The target is a bacterial DUF2493 domain-containing protein, and the sequence used here may be just one domain of it. Its site is mostly helical, with a few loop residues, and mixes nonpolar patches with charged side chains.

Target sequence: MRILITGATTWHDDEAIRRELSKLGRAGTVVTGDTPGIDALAISVARELGFEVVPMKKNRADYRAFPGEGWKGLNVRMLETGVDLVLAFHADFDTPGCARGTRHAVELAQSAGIEVRVCRS

Starting binder, a nanobody (VHH): EVQLVESGGGLVQPGGSLRLSCAASGRISSINLMAWYRQAPGKGRELVAGILSNGIIFYADSVKGRFTISRDNAKNTLYLQMNSLRPEDTAVYYCVARRRPPGGDGGYGDDAFDYWGQGTLVTVSS

Residues are numbered sequentially along each chain, without an antibody numbering scheme. Nothing here is measured: the structures are predictions, and every outcome is inferred from them.

At the start, the binder's Leu47, Ile56, Phe58 and Tyr108 cover a target surface that includes Ala65, Phe66, Val76, Leu79 and Ala112. Binder residues Asn32, Leu52 and Arg98 gather around target Glu80. Salt bridges also join binder Asp61 to target Lys72, and binder Asp110 to target Arg60 and Arg64. Each step makes one edit to the incumbent, meaning the best binder so far, and is judged against it.

## Step 1: Asp110

What does glutamate in place of Asp110, in the binder's CDR3 loop, do?

It brings a large predicted gain, and this variant becomes the incumbent. The aspartate pairs with target Arg60 and Arg64, whereas the glutamate, one methylene longer, has no lasting partner. Elsewhere, new hydrogen bonds reach the target's backbone, from binder Asn54 to Leu79 and from binder Tyr108 to Val76 and Arg77. Giving up the salt bridges may let the binder settle better against that helix.

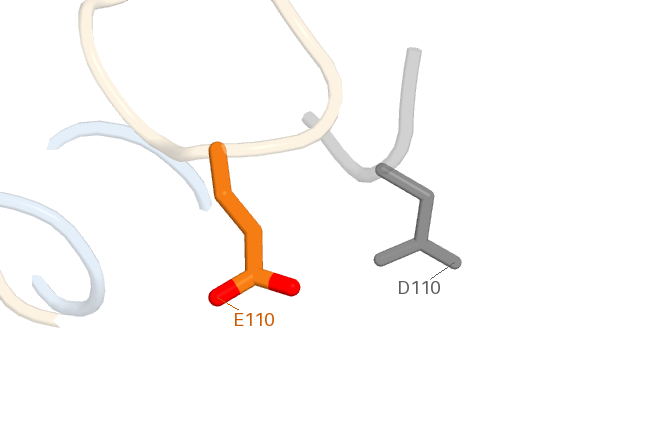
Glutamate (orange) in place of Asp110 (gray), with the old binder laid onto the new pose; target residues, blue in other close-ups, are too distant to appear. The close-ups each come from a single predicted structure, whose polar contacts are dashed; a bond that most other predictions lack is treated as absent in the text.

## Step 2: Tyr108

How does serine in place of the binder's Tyr108, also in CDR3, fare?

It ranks far worse. The tyrosine lies against target Gly73, Val76 and Arg77, and hydrogen bonds to Glu80 and to the backbone of Val76 and Arg77. With serine, the binder cannot be placed reliably. Serine keeps a hydroxyl, but is probably too short to reach those partners or fill the ring's space.

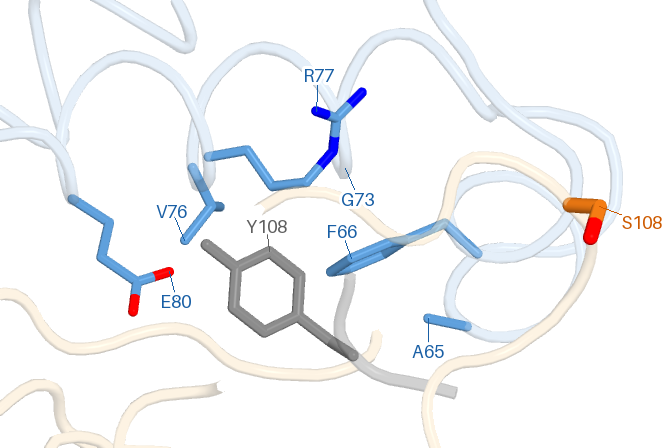
Serine in place of Tyr108, overlaid on the earlier pose, with target Gly73, Val76, Arg77 and Glu80.

## Step 3: Phe58

What follows from lysine in place of Phe58 in CDR2?

A large predicted loss follows. The binder's phenylalanine rests on target Phe66 and Val76, while the lysine variant has no dependable modelled pose. A charged amine is costly to remove from water, so it is likely a poor substitute for a ring on this nonpolar patch.

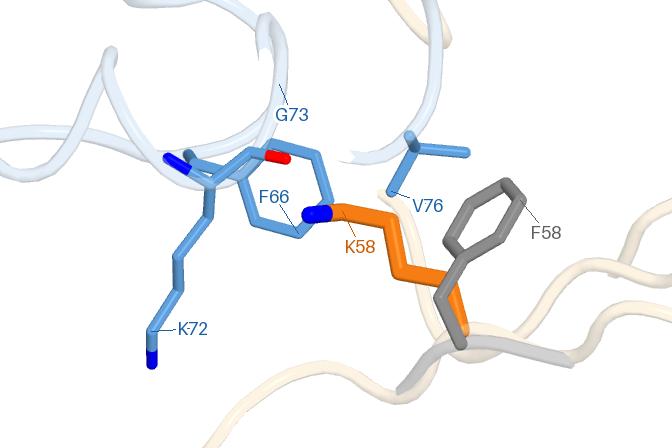
Lysine in place of Phe58, overlaid on the earlier pose, with target Phe66, Lys72, Gly73 and Val76.

## Step 4: Asp111

What is the effect of tyrosine in place of Asp111 in CDR3?

The predicted effect is strongly negative. In the incumbent, Asp111 forms a salt bridge with target Arg64. Tyrosine removes the charge and adds bulk, and the binder's position becomes uncertain. With binder residue 110 no longer engaging Arg64, this neighbouring acid may be an important tether for the loop.

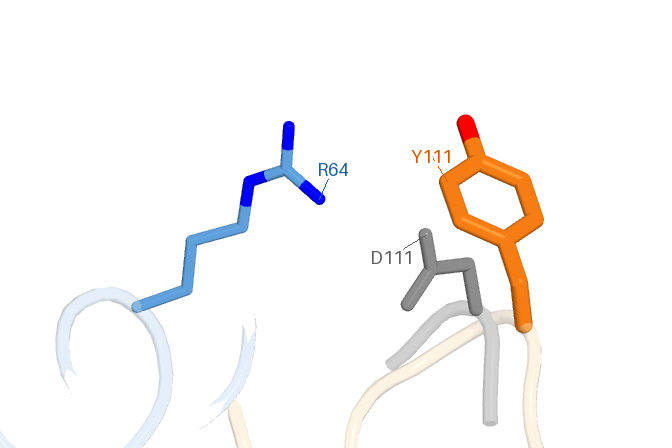
Tyrosine in place of Asp111, beside target Arg64.

## Step 5: Gly55

Where does valine in place of Gly55, in CDR2, rank?

Far worse than the incumbent. The glycine only grazes target Ala112, yet valine leaves no convincing complex. So slight a contact does not explain the loss. Glycine may be needed for a tight space, or for a backbone turn that a branched residue adopts poorly.

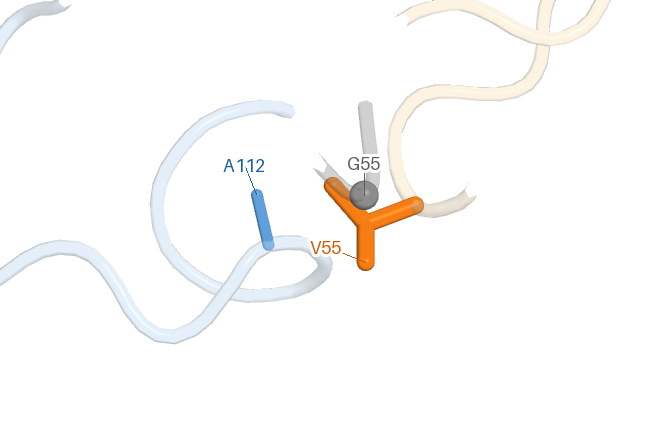
Valine in place of Gly55, near target Ala112.

## Step 6: Gly106

How does isoleucine in place of Gly106, in CDR3, compare?

It ranks better and is carried forward alongside Glu110. The glycine has no persistent contact, and the isoleucine just brushes target Ala61, while binder Tyr108 stops resting on target Gly73. These changes hardly account for the gain. One possibility is that a less flexible residue steadies the loop.

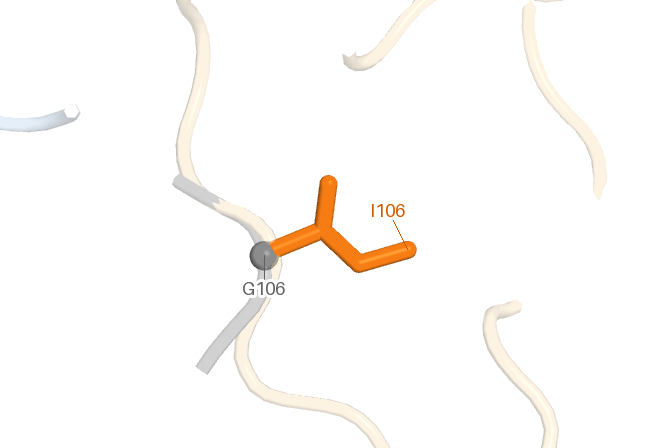
Isoleucine in place of Gly106, with no target residue near enough to draw.

## Step 7: Leu52

What happens with lysine in place of Leu52 in CDR2?

The result is a large predicted loss. The binder's leucine sits against target Glu80, and although lysine offers the opposite charge, the variant finds no trustworthy pose. Glu80 already pairs with binder Arg98, so a snug shape may matter more here than another positive charge.

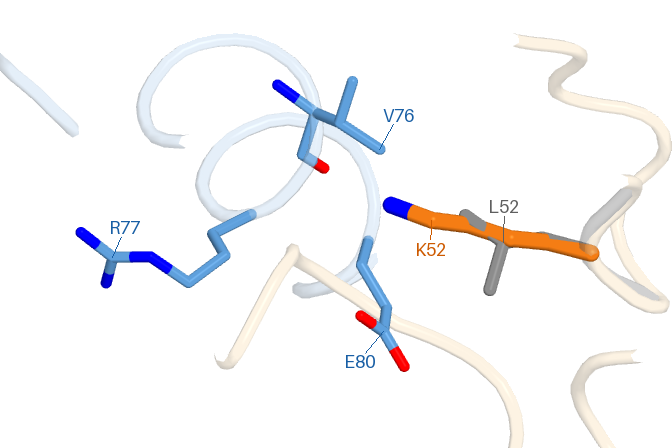
Lysine in place of Leu52, overlaid on the earlier pose, with target Val76, Arg77 and Glu80.

## Step 8: Ile106

What does valine in place of the binder's Ile106 do?

The ranking is essentially unchanged, and the incumbent keeps isoleucine. Both residues make only glancing contact with target Ala61. Both also branch next to the backbone, which fits the idea of a steadier CDR3, and isoleucine's extra carbon seems to add little.

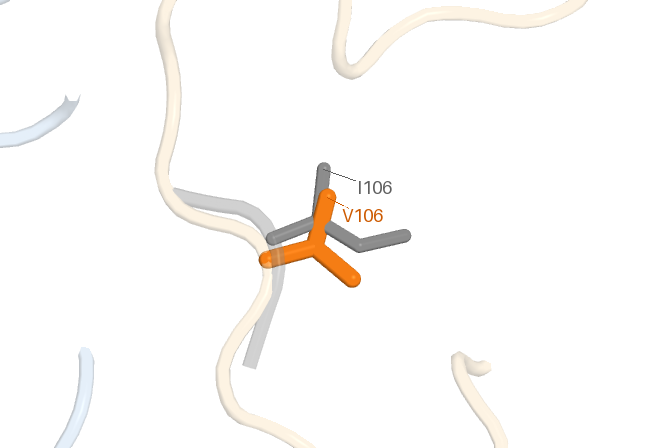
Valine in place of Ile106, with no target residue within drawing range.

## Step 9: Asn32

How does the design respond to serine in place of Asn32 in CDR1?

It ranks far worse. The binder's asparagine hydrogen bonds to target Glu80, which serine scarcely reaches. Serine can donate a hydrogen bond too, but its shorter side chain apparently cannot put the donor in the same spot.

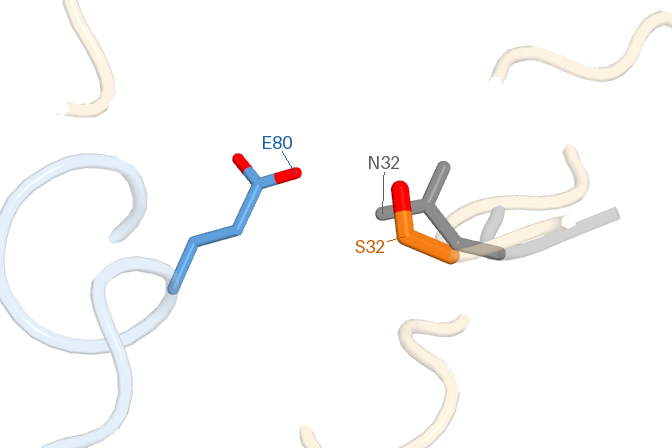
Serine in place of Asn32, next to target Glu80.

## Step 10: Asn32

And what of tyrosine in place of the binder's Asn32?

This gives a large predicted loss. Where asparagine supplies a hydrogen bond to target Glu80, tyrosine yields a complex too uncertain to interpret. Its hydroxyl sits at the far end of a rigid ring. Taken with serine, this suggests that the position needs a donor of a particular length.

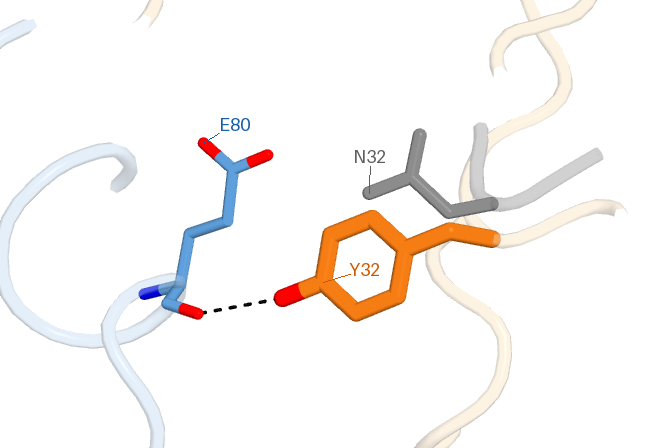
Tyrosine in place of Asn32, with target Glu80.

## Step 11: Leu52

What comes of tyrosine in place of Leu52 in CDR2?

The predicted effect is sharply negative. Leucine fits against target Glu80, but with tyrosine the binder has no well-defined placement. Lysine and tyrosine are both longer and more polar than leucine, and either could disturb the binder residues clustered around that glutamate.

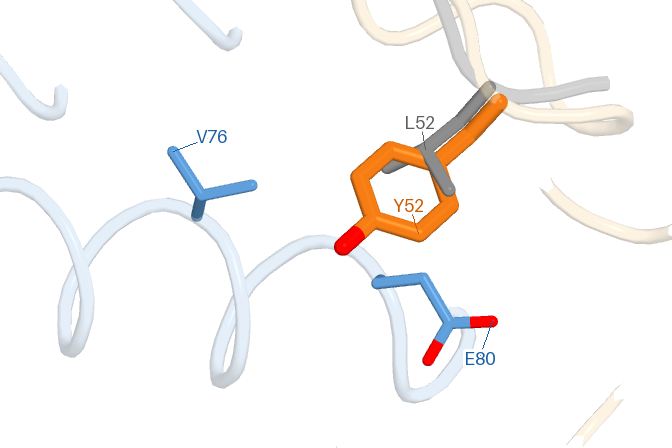
Tyrosine in place of Leu52, beside target Val76 and Glu80.

## Step 12: Gly107

How does arginine in place of Gly107, in CDR3, rank?

The variant ranks far worse. The glycine lightly touches target Ala61 and Arg77, and no reliable arrangement emerges once it is replaced. Arginine may crowd the interface, repel target Arg77 or distort the loop next to binder Tyr108. This edit alone cannot separate those causes.

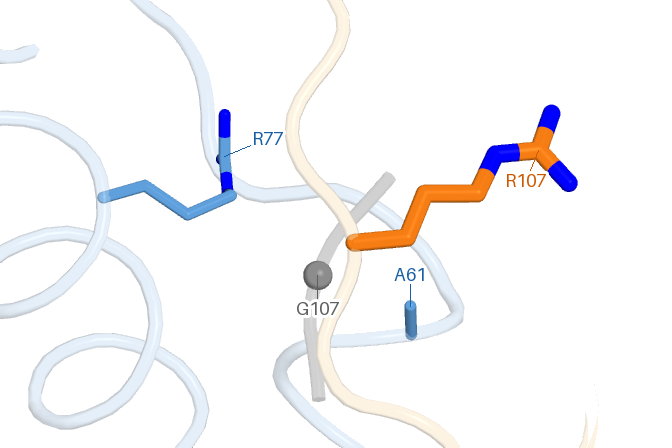
Arginine in place of Gly107, with target Ala61 and Arg77.

## Step 13: Tyr108

What is the outcome with leucine in place of the binder's Tyr108?

It is a large predicted loss. Leucine makes nonpolar contact with target Phe66 and Val76, but lacks the tyrosine's hydrogen bonds to Glu80 and the helix backbone. Binder Phe58 also loses its contact with target Phe66. A new hydrogen bond from binder Arg100 to the backbone of target Thr81 evidently does not compensate, and nonpolar bulk alone seems insufficient here.

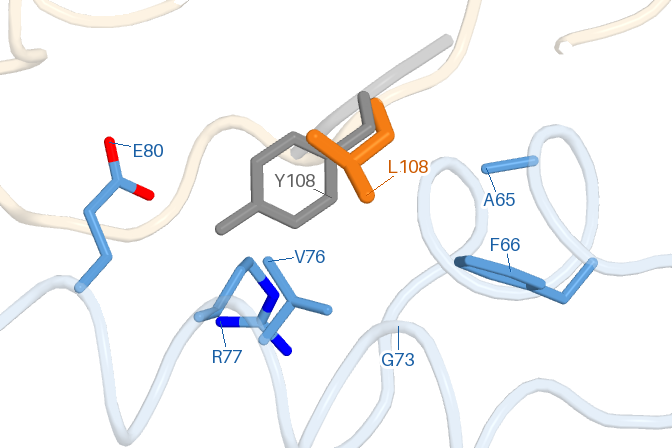
Leucine in place of Tyr108, among target Phe66, Val76, Arg77 and Glu80.

## Step 14: Tyr59

How does phenylalanine in place of Tyr59, in CDR2, fare?

The predicted effect is about neutral, so the incumbent retains tyrosine. Either ring only skims target Phe66. The edit removes just a hydroxyl, which appears to contribute little at this edge of the interface.

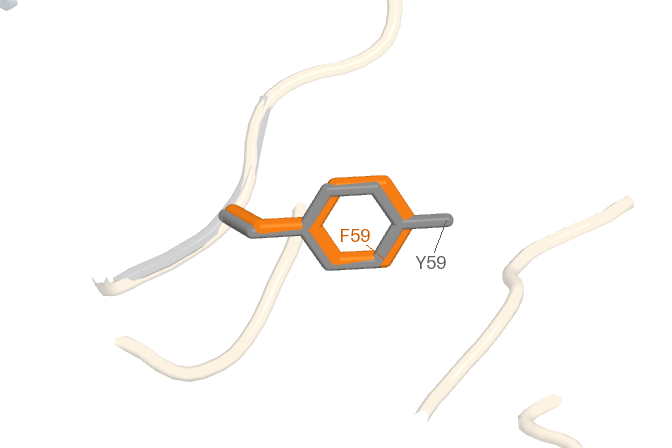
Phenylalanine in place of Tyr59, with no target residue close enough to show.

## Step 15: Phe58

What does tyrosine in place of the binder's Phe58 do?

It ranks far worse. Phenylalanine nestles against target Phe66 and Val76, and adding a hydroxyl is enough to leave the pose in doubt. The group may lack room or a hydrogen-bond partner. As with lysine, the inference is that this patch accommodates polar groups poorly.

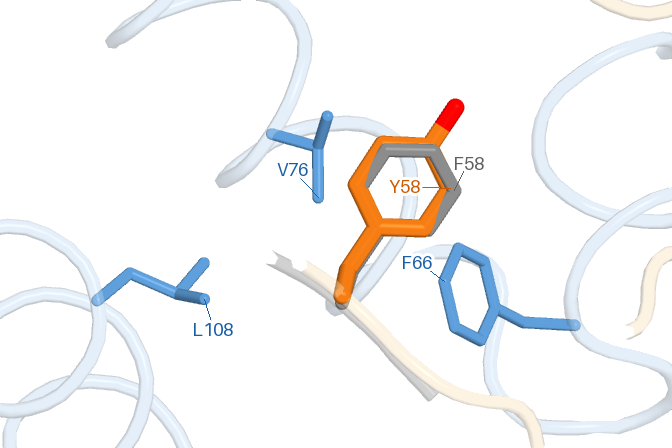
Tyrosine in place of Phe58, with target Phe66, Val76 and Leu108.

## Step 16: Gly55

How does valine in place of Gly55 compare now that the incumbent carries Ile106?

Again there is a large predicted loss. The glycine still makes only faint contact with target Ala112, and the valine variant still lacks a credible pose. The repeat suggests a constraint local to CDR2, which the CDR3 edit does not relieve.

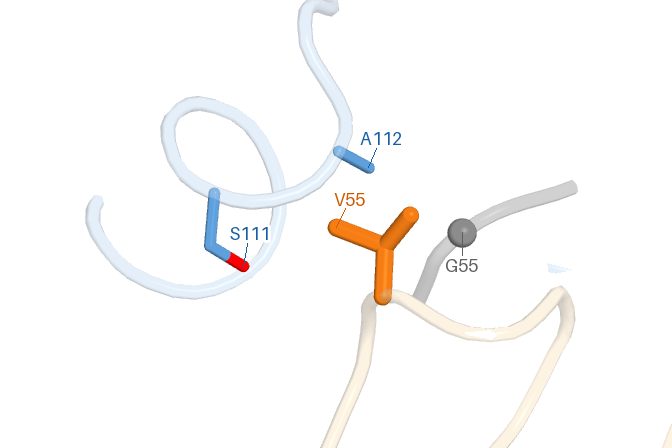
Valine in place of Gly55, near target Ser111 and Ala112.

## Step 17: Ile56

What follows from histidine in place of Ile56 in CDR2?

Its predicted effect is strongly negative. The binder's isoleucine lies against target Leu79 and Ala112, while the histidine variant cannot be positioned with confidence. A flat, polar ring probably matches these aliphatic side chains less well than a branched hydrocarbon does.

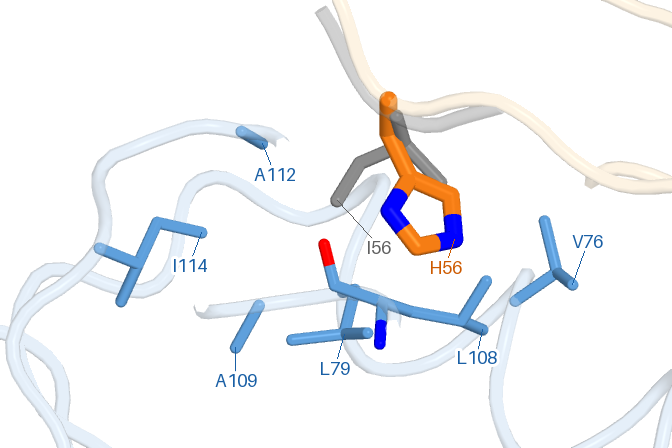
Histidine in place of Ile56, overlaid on the earlier pose, with target Leu79, Leu108, Ala112 and Ile114.

## Step 18: Tyr108

Where does phenylalanine in place of the binder's Tyr108 rank?

It ranks far worse, and the incumbent stands. The ring still rests on target Val76 and Arg77, but the hydrogen bonds to their backbone and to Glu80 are gone. Binder Arg100 gains a hydrogen bond to the backbone of target Glu80 without making up the difference. Because the packing survives, this edit points to the hydroxyl as a major contributor.

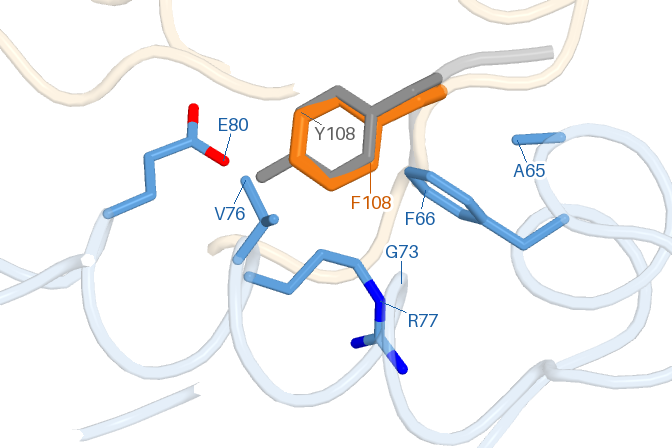
Phenylalanine in place of Tyr108, with target Val76, Arg77 and Glu80.

## What the predictions favor

The best design carries glutamate in place of Asp110 and isoleucine in place of Gly106. It ranks far better than the start, though its interface is predicted with only moderate confidence.

Final sequence: EVQLVESGGGLVQPGGSLRLSCAASGRISSINLMAWYRQAPGKGRELVAGILSNGIIFYADSVKGRFTISRDNAKNTLYLQMNSLRPEDTAVYYCVARRRPPGGDIGYGEDAFDYWGQGTLVTVSS

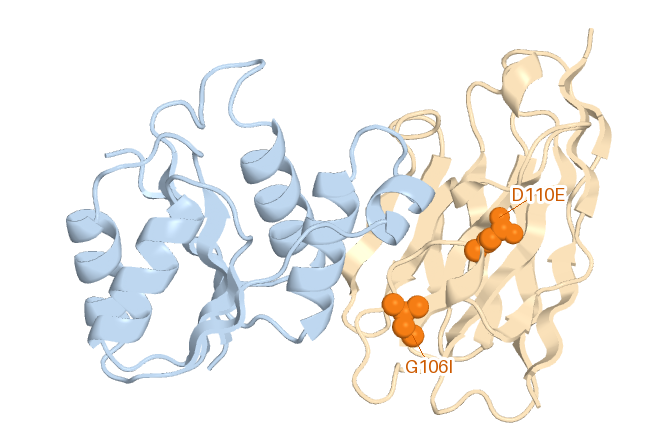
The whole final complex, with the target pale blue, the binder pale orange, and the edited side chains Glu110 and Ile106 as orange spheres.

The predictions favor a binder that surrounds target Glu80 with closely fitted side chains: an amide donor at Asn32, a compact nonpolar residue at Leu52, and both ring and hydroxyl at Tyr108. Beside this cluster, they favor a plain aromatic ring at binder Phe58 for target Phe66 and Val76, and an aliphatic residue at binder Ile56 for target Leu79 and Ala112. The binder's Leu47, Asn54, Asp61 and Arg98 also make modelled contacts, but no edit tests them.

In CDR3, the preferred pattern is an acid at position 111 facing target Arg64, glutamate over aspartate at 110, and isoleucine or valine at 106. Binder position 59 accepts tyrosine or phenylalanine. The edits to avoid, by these predictions, are those that add bulk at Gly55 or Gly107, bring polar groups to positions 52, 56 or 58, change the reach of Asn32, or remove the hydroxyl of Tyr108.